The starting design was an antibody Fv modelled against a bacterial response regulator. Its heavy chain (HC) lay across a target strand and the start of a neighbouring helix, and its light chain (LC) sat farther along that helix.

Target: MEQVLLFSNSRKVFEVTNAITLGEYKLSWCTYDLLKENQYPHSDIIIMHFDKKMTKDGTFESIIKVKGRLGHTIPILALIEEGNPQDIFSILNAGAYDYLEKTDDIQKYRKKIDELALWNWYLKHSDQKNSSDD

Starting design: VH: EVQLVESGGGLVQPGGSLKLSCAASGFTFSDSEINWVRQAPGKGLEWVARIESKINNYDTYYADSVKDRFTISRDDSKNTAYLQMNNLKTEDTAVYYCARVNYQTPTYYSYWGQGTLVTVSS VL: QTVVTQEPSLTVSPGGTVTLTCGSSTGDVGLVYLANWVQQKPGQAPRGLIGSTINRFSGTPARFSGSLLGGKAALTLSGVQPEDEAEYYCLLTRDGLSVFGGGTKLTVL

Structure prediction before any mutation:
């Protein structure tokens, strides 16, 4: 079962994410203080929720820190509240795979998670074909 | 050792007020959500209110049966949560429990106090 | 006005397996609800067993497991012990609001 790690300071985002991942993914939830302390498990998919204040304060360093520890190919879905186009650009430039602005469309949210799982499948399949190149 | 101790229960007349306290020890209080749950004599559990941690913006939630009459609050410097109960009714008679829950990795905790009795009677 | 429904009572033999269910009047639990399971023995304070639908709290015996079953939350006890005789409450949370079920009285005979 593929592991999803949610970074969020929002209980409501945790509740929604928990509901849509049951049965397919194993969800772990961390707040951003645990990110700062590097106290989080290994995971296959990362969801990083940036509330209004975090979006205003900047998102780049958090994304870079996660990719630096978990690997540059780790897929990150950014959930961003009230981001302008520059904020979205910064998230994608930092290496987030995709973004989402609202979690109330649970079908769209689940689809985004599934796309990151598919990305991981492609990486694994490519590595098996070219294992001698590792 | 983790402990939650409720206090402030007692006998009060309908329309009166009481303030319950939930004193915590043995854990980092500021990272915990705190719930109040009540149990009327011989009845099941009823969720009353929740206050979330500082990092979750201290968001509060109330059951419809107590909304606008009860106020949950916390003082992290004293490791204490409170339930201010106003305009009490006979149906508010119950043992009131304080409960702490943590859903965050790596530690998954649920702790309950022993409860404090509130009796609303003429 | 969410109503959370549980079996009023169930009976199981020691060493047996039993599953308790928890349904919501407003729809499929697996879509939008976070489910918790709470145990209470006579004259005692409640004890949390399962949170976020599938995760055991620290100190919960491994014979307790949480799952989804047919649009309901489920608590399964495998290898039931005599000390498991208790009332079991389901707590469903949606949009920050929580509602307890009526409880299931589990009898171990």
């Amino acid at each position: 079962m593929e592991q999803v790690l949610l970074f969020s300071n929002s209980r409501k985002v945790f509740e929604v994410t928990n509901a849509i991942t049951l049965g397919e993914y194993k969800l772990s939830w961390c707040t951003y203080d645990l990110l700062k302390e590097n106290q989080y498990p290994h995971s296959d998919i990362i969801i990083m929720h940036f509330d209004k204040k975090m979006t205003k304060d900047g998102t780049f360093e958090s994304i870079i820190k996660v990719k630096g520890r978990l690997g540059h190919t780790i897929p990150i879905l950014a959930l961003i509240e009230e981001g302008n186009p520059q904020d979205i650009f910064s998230i994608l430039n930092a290496g987030a795979y995709d973004y989402l602005e609202k979690t109330d469309d649970i079908q769209k949210y689940r689809k985004k998670i599934d796309e990151l799982a598919l990305w991981n499948w492609y990486l694994k399949h490519s590595d098996q074909k070219n294992s001698s190149d590792d | 050792e983790v402990q939650l101790v409720e206090s402030g229960g007692g006998l009060v007349q309908p329309g009166g007020s009481l303030k319950l306290s939930c004193a915590a020890s043995g854990f980092t209080f500021s990272d915990s959500e705190i719930n109040w749950v009540r149990q009327a004599p011989g009845k099941g559990l009823e969720w009353v209110a929740r206050i979330e941690s500082k990092i979750n913006n201290y968001d509060t939630y109330y059951a419809d049966s107590v909304k606008d009459r009860f106020t949950i609050s916390r003082d992290d410097s004293k490791n204490t949560a409170y339930l201010q109960m106003n305009n009490l009714k006979t149906e508010d008679t119950a043992v009131y429990y304080c409960a702490r829950v943590n859903y965050q990795t790596p530690t998954y905790y649920s702790y309950w106090g022993q409860g404090t009795l509130v009796t609303v009677s003429s | 006005q969410t109503v959370v429904t549980q079996e009023p009572s169930l009976t199981v033999s020691p060493g047996g397996t039993v599953t308790l269910t928890c349904g919501s009047s407003t729809g499929d639990v697996g879509l939008v609800y976070l489910a918790n399971w709470v145990q209470q023995k006579p004259g005692q304070a409640p004890r949390g067993l399962i949170g976020s639908t599938i995760n055991r709290f620290s100190g919960t015996p491994a014979r307790f497991s949480g799952s989804l079953l047919g649009g309901k939350a489920a608590l399964t006890l495998s290898g039931v012990q005599p000390e498991d005789e208790a009332e079991y409450y389901c707590l469903l949370t949606r949009d920050g609001l929580s509602v307890f079920g009526g409880g299931t009285k589990l009898t171990v005979l």

Numbering is sequential along each chain and follows no antibody scheme. HC E33 formed a salt bridge with target R11, with HC R50 and E52 close by. HC Y103 rested against target R11, F14 and W29, and HC T105 paired its backbone with that of target W29. LC L34 touched target F14, while LC T53, I54 and L68 gathered around target L22. All structures and binding changes here are computed predictions, and none was measured.

HC N56->W + HC Y103->Q + LC S52->Y was predicted to be very harmful. The mutant could not be placed reliably on the target. Losing the aromatic ring at HC 103 or crowding the interface with two larger residues could each have been responsible.

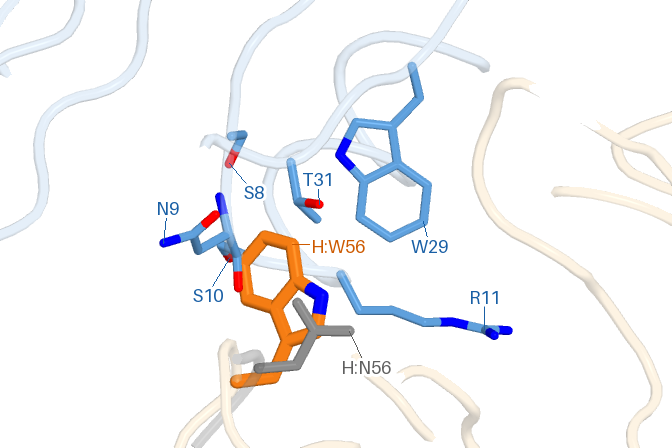
HC N56->W overlaid on the earlier pose near target N9, R11 and W29, with the old side chain gray, the new one orange and target residues blue. Throughout, dashed lines are the polar contacts of just the one model drawn; some don't hold up in repeat predictions, and the text doesn't count them.

With HC R50->L + LC D95->N, predicted affinity fell far below that of the start. HC R50 had been near the like charge of target R11, and LC D95 had made a backbone hydrogen bond to target E15. No dependable pose emerged to show which change mattered.

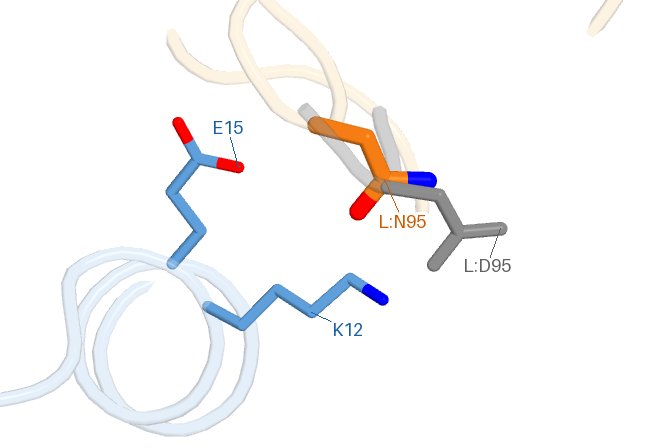
LC D95->N beside target K12 and E15.

HC R50->F alone was also expected to hurt badly, and it left the binding mode uncertain. Removing a positive charge near target R11 might look attractive, but the arginine may have been organizing the nearby acidic HC E33 and E52.

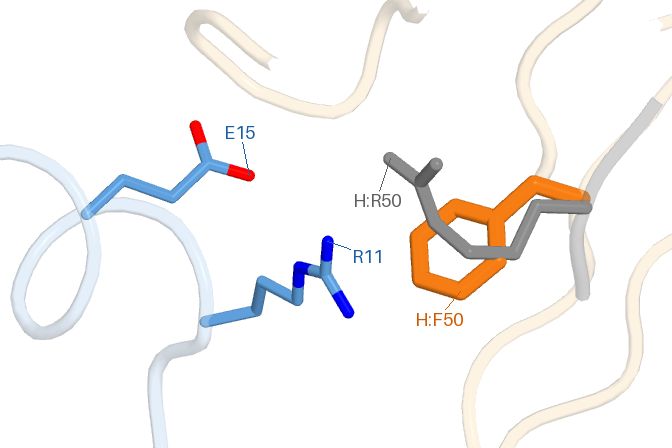
HC R50->F overlaid on the earlier pose, with target R11 and E15.

HC N56->D + LC V32->L + LC S52->R gave much lower predicted affinity. All three original residues had only grazed the target, LC S52 near target F14, N18 and L22. An arginine may not have fitted there, though without a credible pose the cause stayed open.

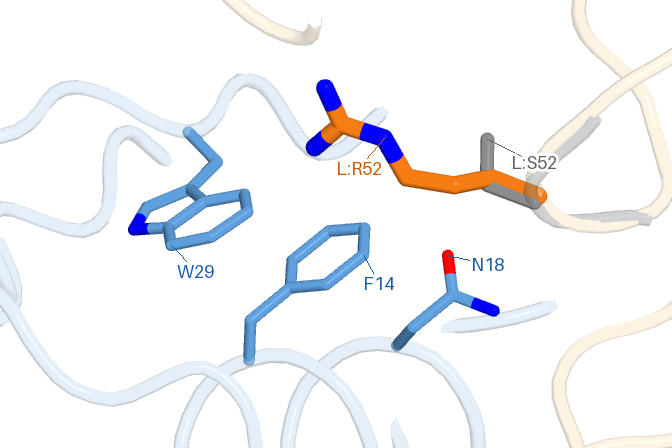
LC S52->R overlaid on the earlier pose, with target F14, N18 and W29.

HC D31->R + HC T105->Q was predicted to be helpful, and the mutant became the best design so far. HC D31 had lacked a stable contact, whereas arginine formed a salt bridge with target D33, hydrogen-bonded to target T31 and leaned on target L34. HC Q105 kept the backbone pairing with target W29 and added a hydrogen bond to target S28. Elsewhere, HC E52 gained a salt bridge with target R11. Better charge matching and longer polar reach were both plausible contributors.

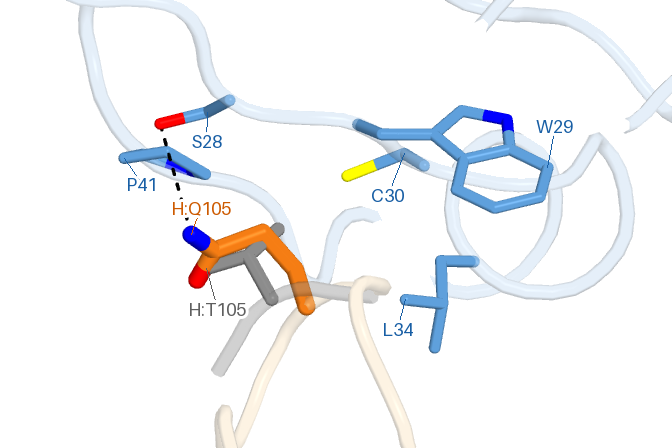
HC T105->Q among target S28, W29, C30 and P41.

On that background, HC I55->T + LC T93->W made predicted affinity fall steeply, with no reliable placement. HC I55 had covered target N9 and T31, and LC T93 had lain at the fringe of target R11 and E15. Lost packing or the bulk of tryptophan might explain the fall.

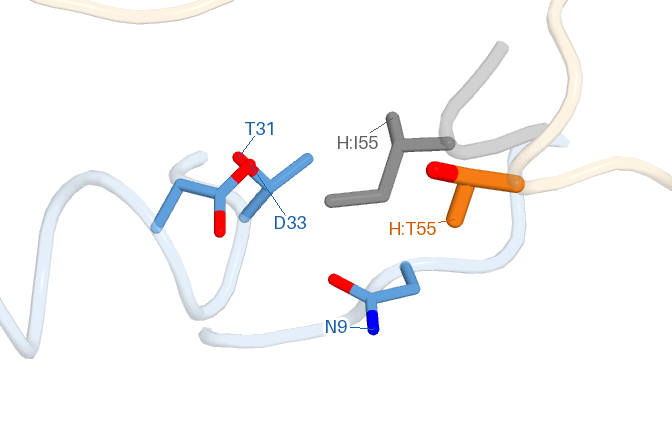
HC I55->T near target N9, T31 and D33.

HC P106->S was expected to hurt. The proline had only brushed target L34, and serine gained a hydrogen bond to target S28, but neighbouring HC Q105 lost its packing against target S28 and P41. The rigid proline probably held the loop in a useful shape.

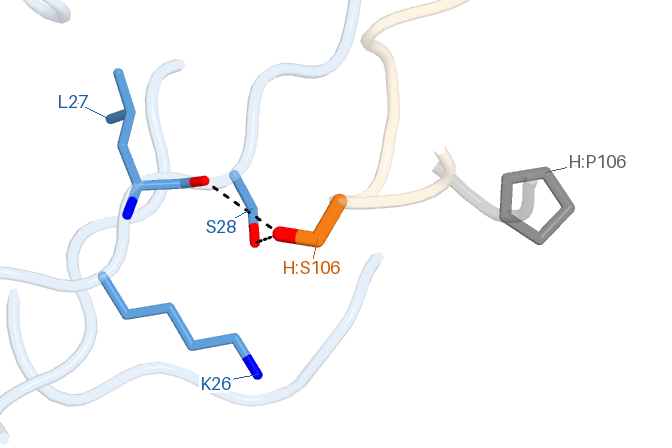
HC P106->S with target K26, L27 and S28, the old binder overlaid on the new pose.

Predicted affinity rose with LC L34->M, which was carried forward. Both side chains lay against target F14, and the only added contact was elsewhere, between HC I55 and target D33. Flexible methionine may have fitted the aromatic ring better, but the contacts did not clearly explain the gain.

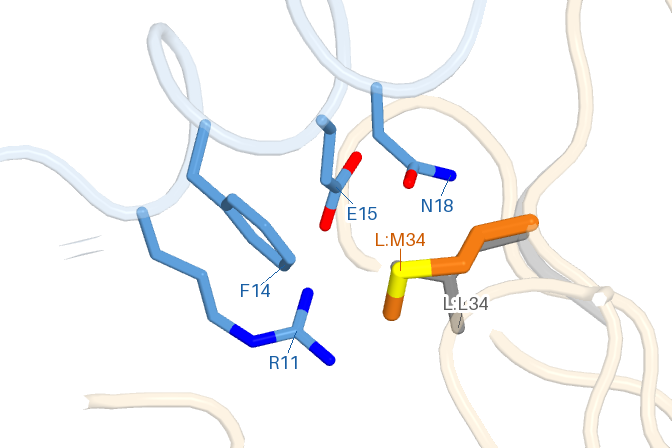
LC L34->M beside target F14, E15 and N18.

HC I55->A + HC N56->V + HC Q105->T was predicted to be harmful relative to the best design so far. Alanine kept contact with target T31 but let go of target N9 and D33. Valine could not make the asparagine's hydrogen bond to the backbone of target N9, and threonine lost the one to target S28. The salt bridge from HC E33 to target R11 also disappeared, as did the contact of HC Y103 with target F14.

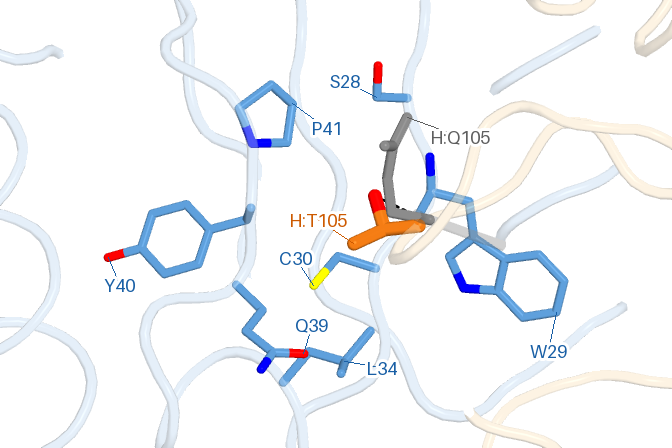
HC Q105->T with target S28, W29, C30 and L34.

Predicted affinity was far lower for HC I55->T + LC M34->V + LC I54->L. The original residues had touched three separate patches, around target T31, F14 and L22 respectively. The mutant had no trustworthy pose, so the loss could not be traced to any one patch.

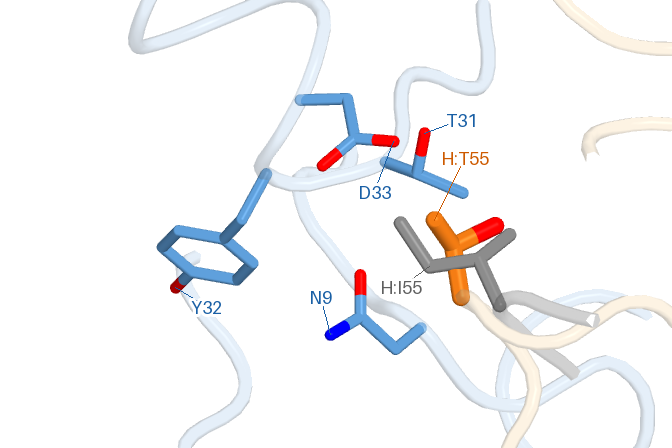
HC I55->T beside target N9, T31, Y32 and D33.

HC N56->V + HC Q105->T was expected to hurt severely. The hydrogen bonds to target N9 and S28 were again lost, along with the salt bridge from HC E33 to target R11. This pair fared worse than it had alongside HC I55->A, suggesting that a smaller residue at HC 55 eased the damage.

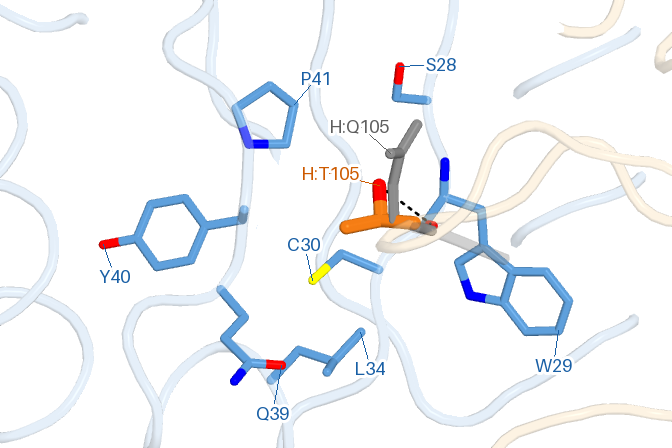
HC Q105->T with target W29, C30, L34 and Y40.

HC N56->V on its own made predicted affinity fall sharply. Asparagine had bonded to the backbone of target N9 and rested on target W29, whereas valine made only glancing contacts. With isoleucine still beside it, valine apparently gave up a polar bond without gaining any packing.

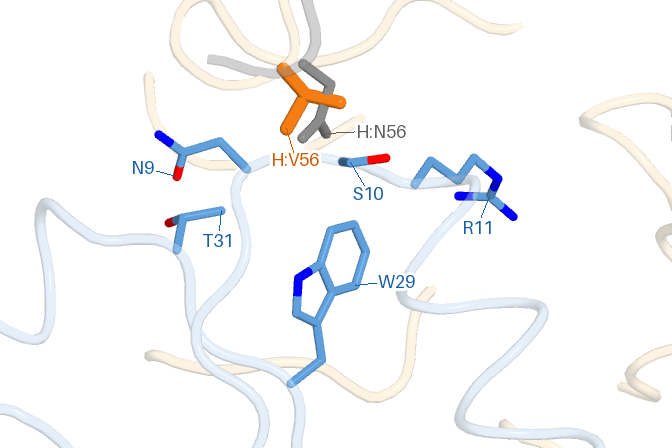
HC N56->V near target N9, R11, W29 and T31.

HC I55->A + HC N56->V + HC Y109->D gave higher predicted affinity, and all three mutations entered the best design so far. Valine now nestled against target S10, R11 and W29, while alanine still touched target T31. HC Q104 gained a hydrogen bond to the backbone of target T31, and LC D95 and G96 made backbone hydrogen bonds to target E15, although HC Q105 lost its pairing with target W29. The smaller neighbour may have let valine settle in. HC 109 had no lasting target contact before or after, but an indirect effect could not be excluded.

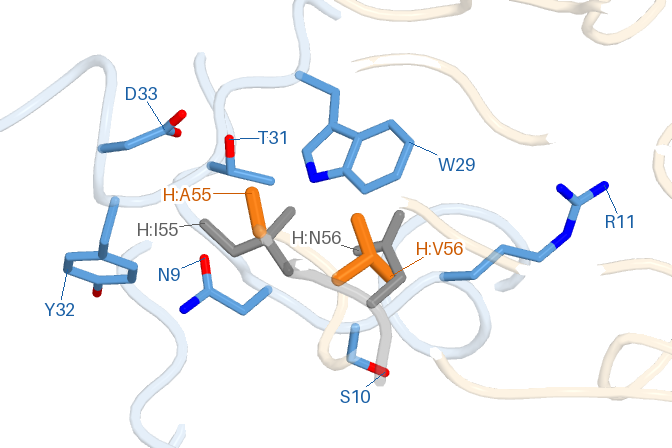
HC I55->A + HC N56->V with target S10, R11, W29 and T31.

HC Y103->A + HC Y108->G + LC G96->A was predicted to be harmful. HC Y103 had lain against target F14 and W29, and HC Y108 had skimmed target F14, but neither replacement held a contact. LC A96 kept the bond to target E15 and also touched target K12. The lost aromatic surface was a likely cause, though no mutation was tested separately.

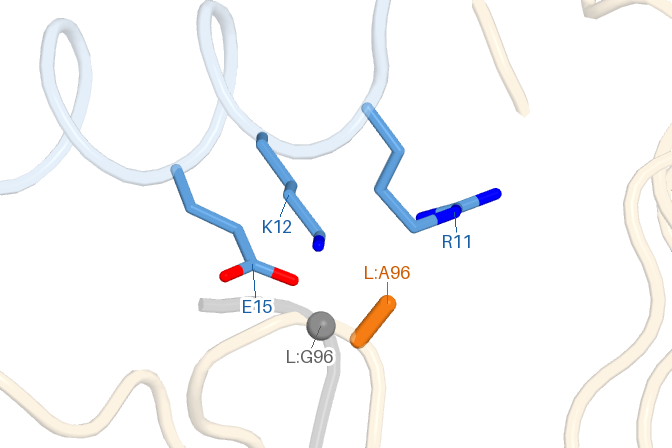
LC G96->A near target R11, K12 and E15.

Predicted affinity fell with LC G96->W. Tryptophan reached target R11 and K12, but the backbone hydrogen bond to target E15 went, and HC Y61 lost contact with target K12. The bond from LC S52 to target N18 vanished too, so the large ring seemed to displace more than it supplied.

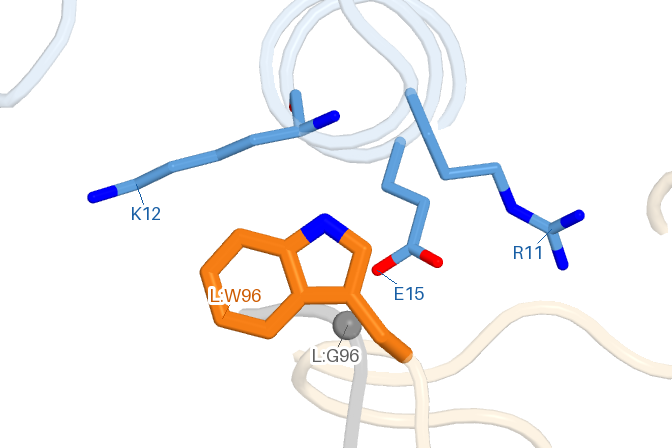
LC G96->W near target R11, K12 and E15.

HC Y103->E + LC G30->E was expected to hurt. Glutamate at HC 103 formed a salt bridge with target R11 and still touched target F14, but no longer met target W29. LC 30 remained at the margin of target A19. Since target R11 already had two acidic partners, a third probably did not make up for the missing ring.

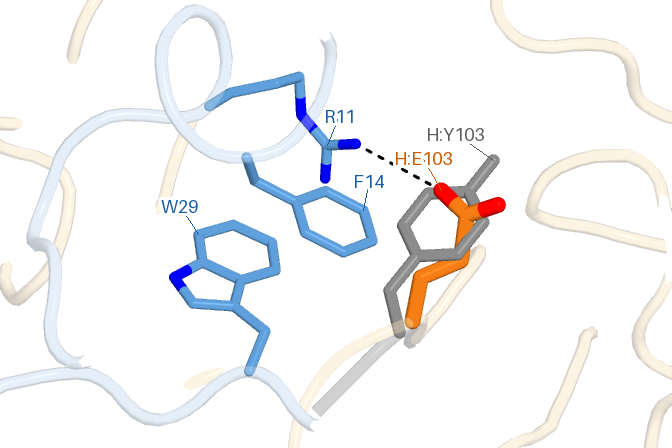
HC Y103->E among target R11, F14 and W29.

LC S52->T was predicted to be harmless, with essentially no change, and was not kept. Serine's backbone hydrogen bond to target N18 gave way to threonine packing against target F14, while LC M34 swapped a contact with target E15 for one with target N18. The exchanges appeared to cancel out.

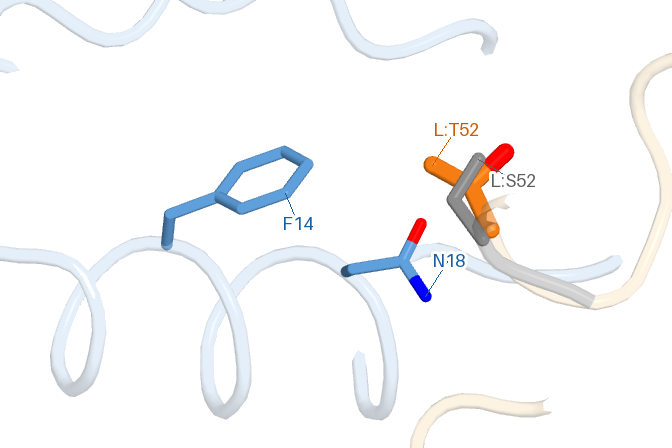
LC S52->T beside target F14 and N18.

The best design overall carried HC D31->R + HC I55->A + HC N56->V + HC T105->Q + HC Y109->D + LC L34->M. Its predicted affinity was far higher than that of the start, and its interface was modelled with confidence.

Final design: VH: EVQLVESGGGLVQPGGSLKLSCAASGFTFSRSEINWVRQAPGKGLEWVARIESKAVNYDTYYADSVKDRFTISRDDSKNTAYLQMNNLKTEDTAVYYCARVNYQQPTYDSYWGQGTLVTVSS VL: QTVVTQEPSLTVSPGGTVTLTCGSSTGDVGLVYMANWVQQKPGQAPRGLIGSTINRFSGTPARFSGSLLGGKAALTLSGVQPEDEAEYYCLLTRDGLSVFGGGTKLTVL

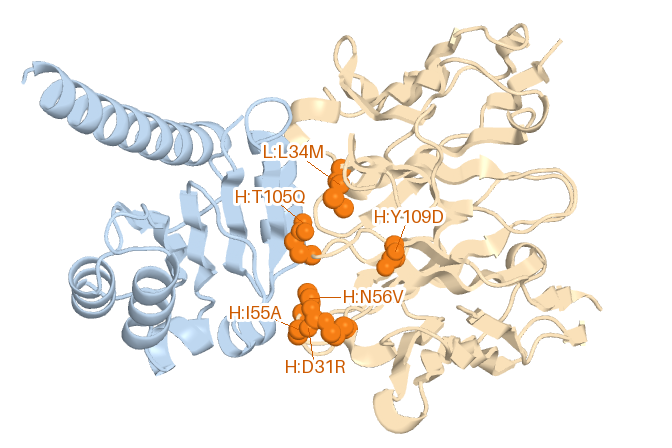
The whole final complex, with the target pale blue, the binder pale orange and the side chains that differ from the start as orange spheres.

The predictions favored a binder that surrounded target R11 and covered the adjacent aromatic pair, target F14 and W29. That meant acidic residues at HC 33 and 52, tyrosine at HC 103 and methionine at LC 34. Along the target strand and beyond it, the preferred design offered HC Q105 to target S28, HC Q104 to target T31 and a positive HC R31 to target D33, with proline retained at HC 106. Valine at HC 56 was favored only together with alanine at HC 55 and aspartate at HC 109, and otherwise asparagine did better. On the LC side, backbone bonds from D95 and G96 held target E15, a small residue suited LC 52, and LC T53, I54 and L68 covered target L22.

The predictions argued against hydrophobic replacements for HC R50, a bulky residue at LC 96 and trading HC P106 for an extra hydrogen bond. Mutants that removed the ring at HC 103, put threonine at HC 55 or placed a large residue at LC 52 also had lower predicted affinity, though those changes were only ever seen in combination with others.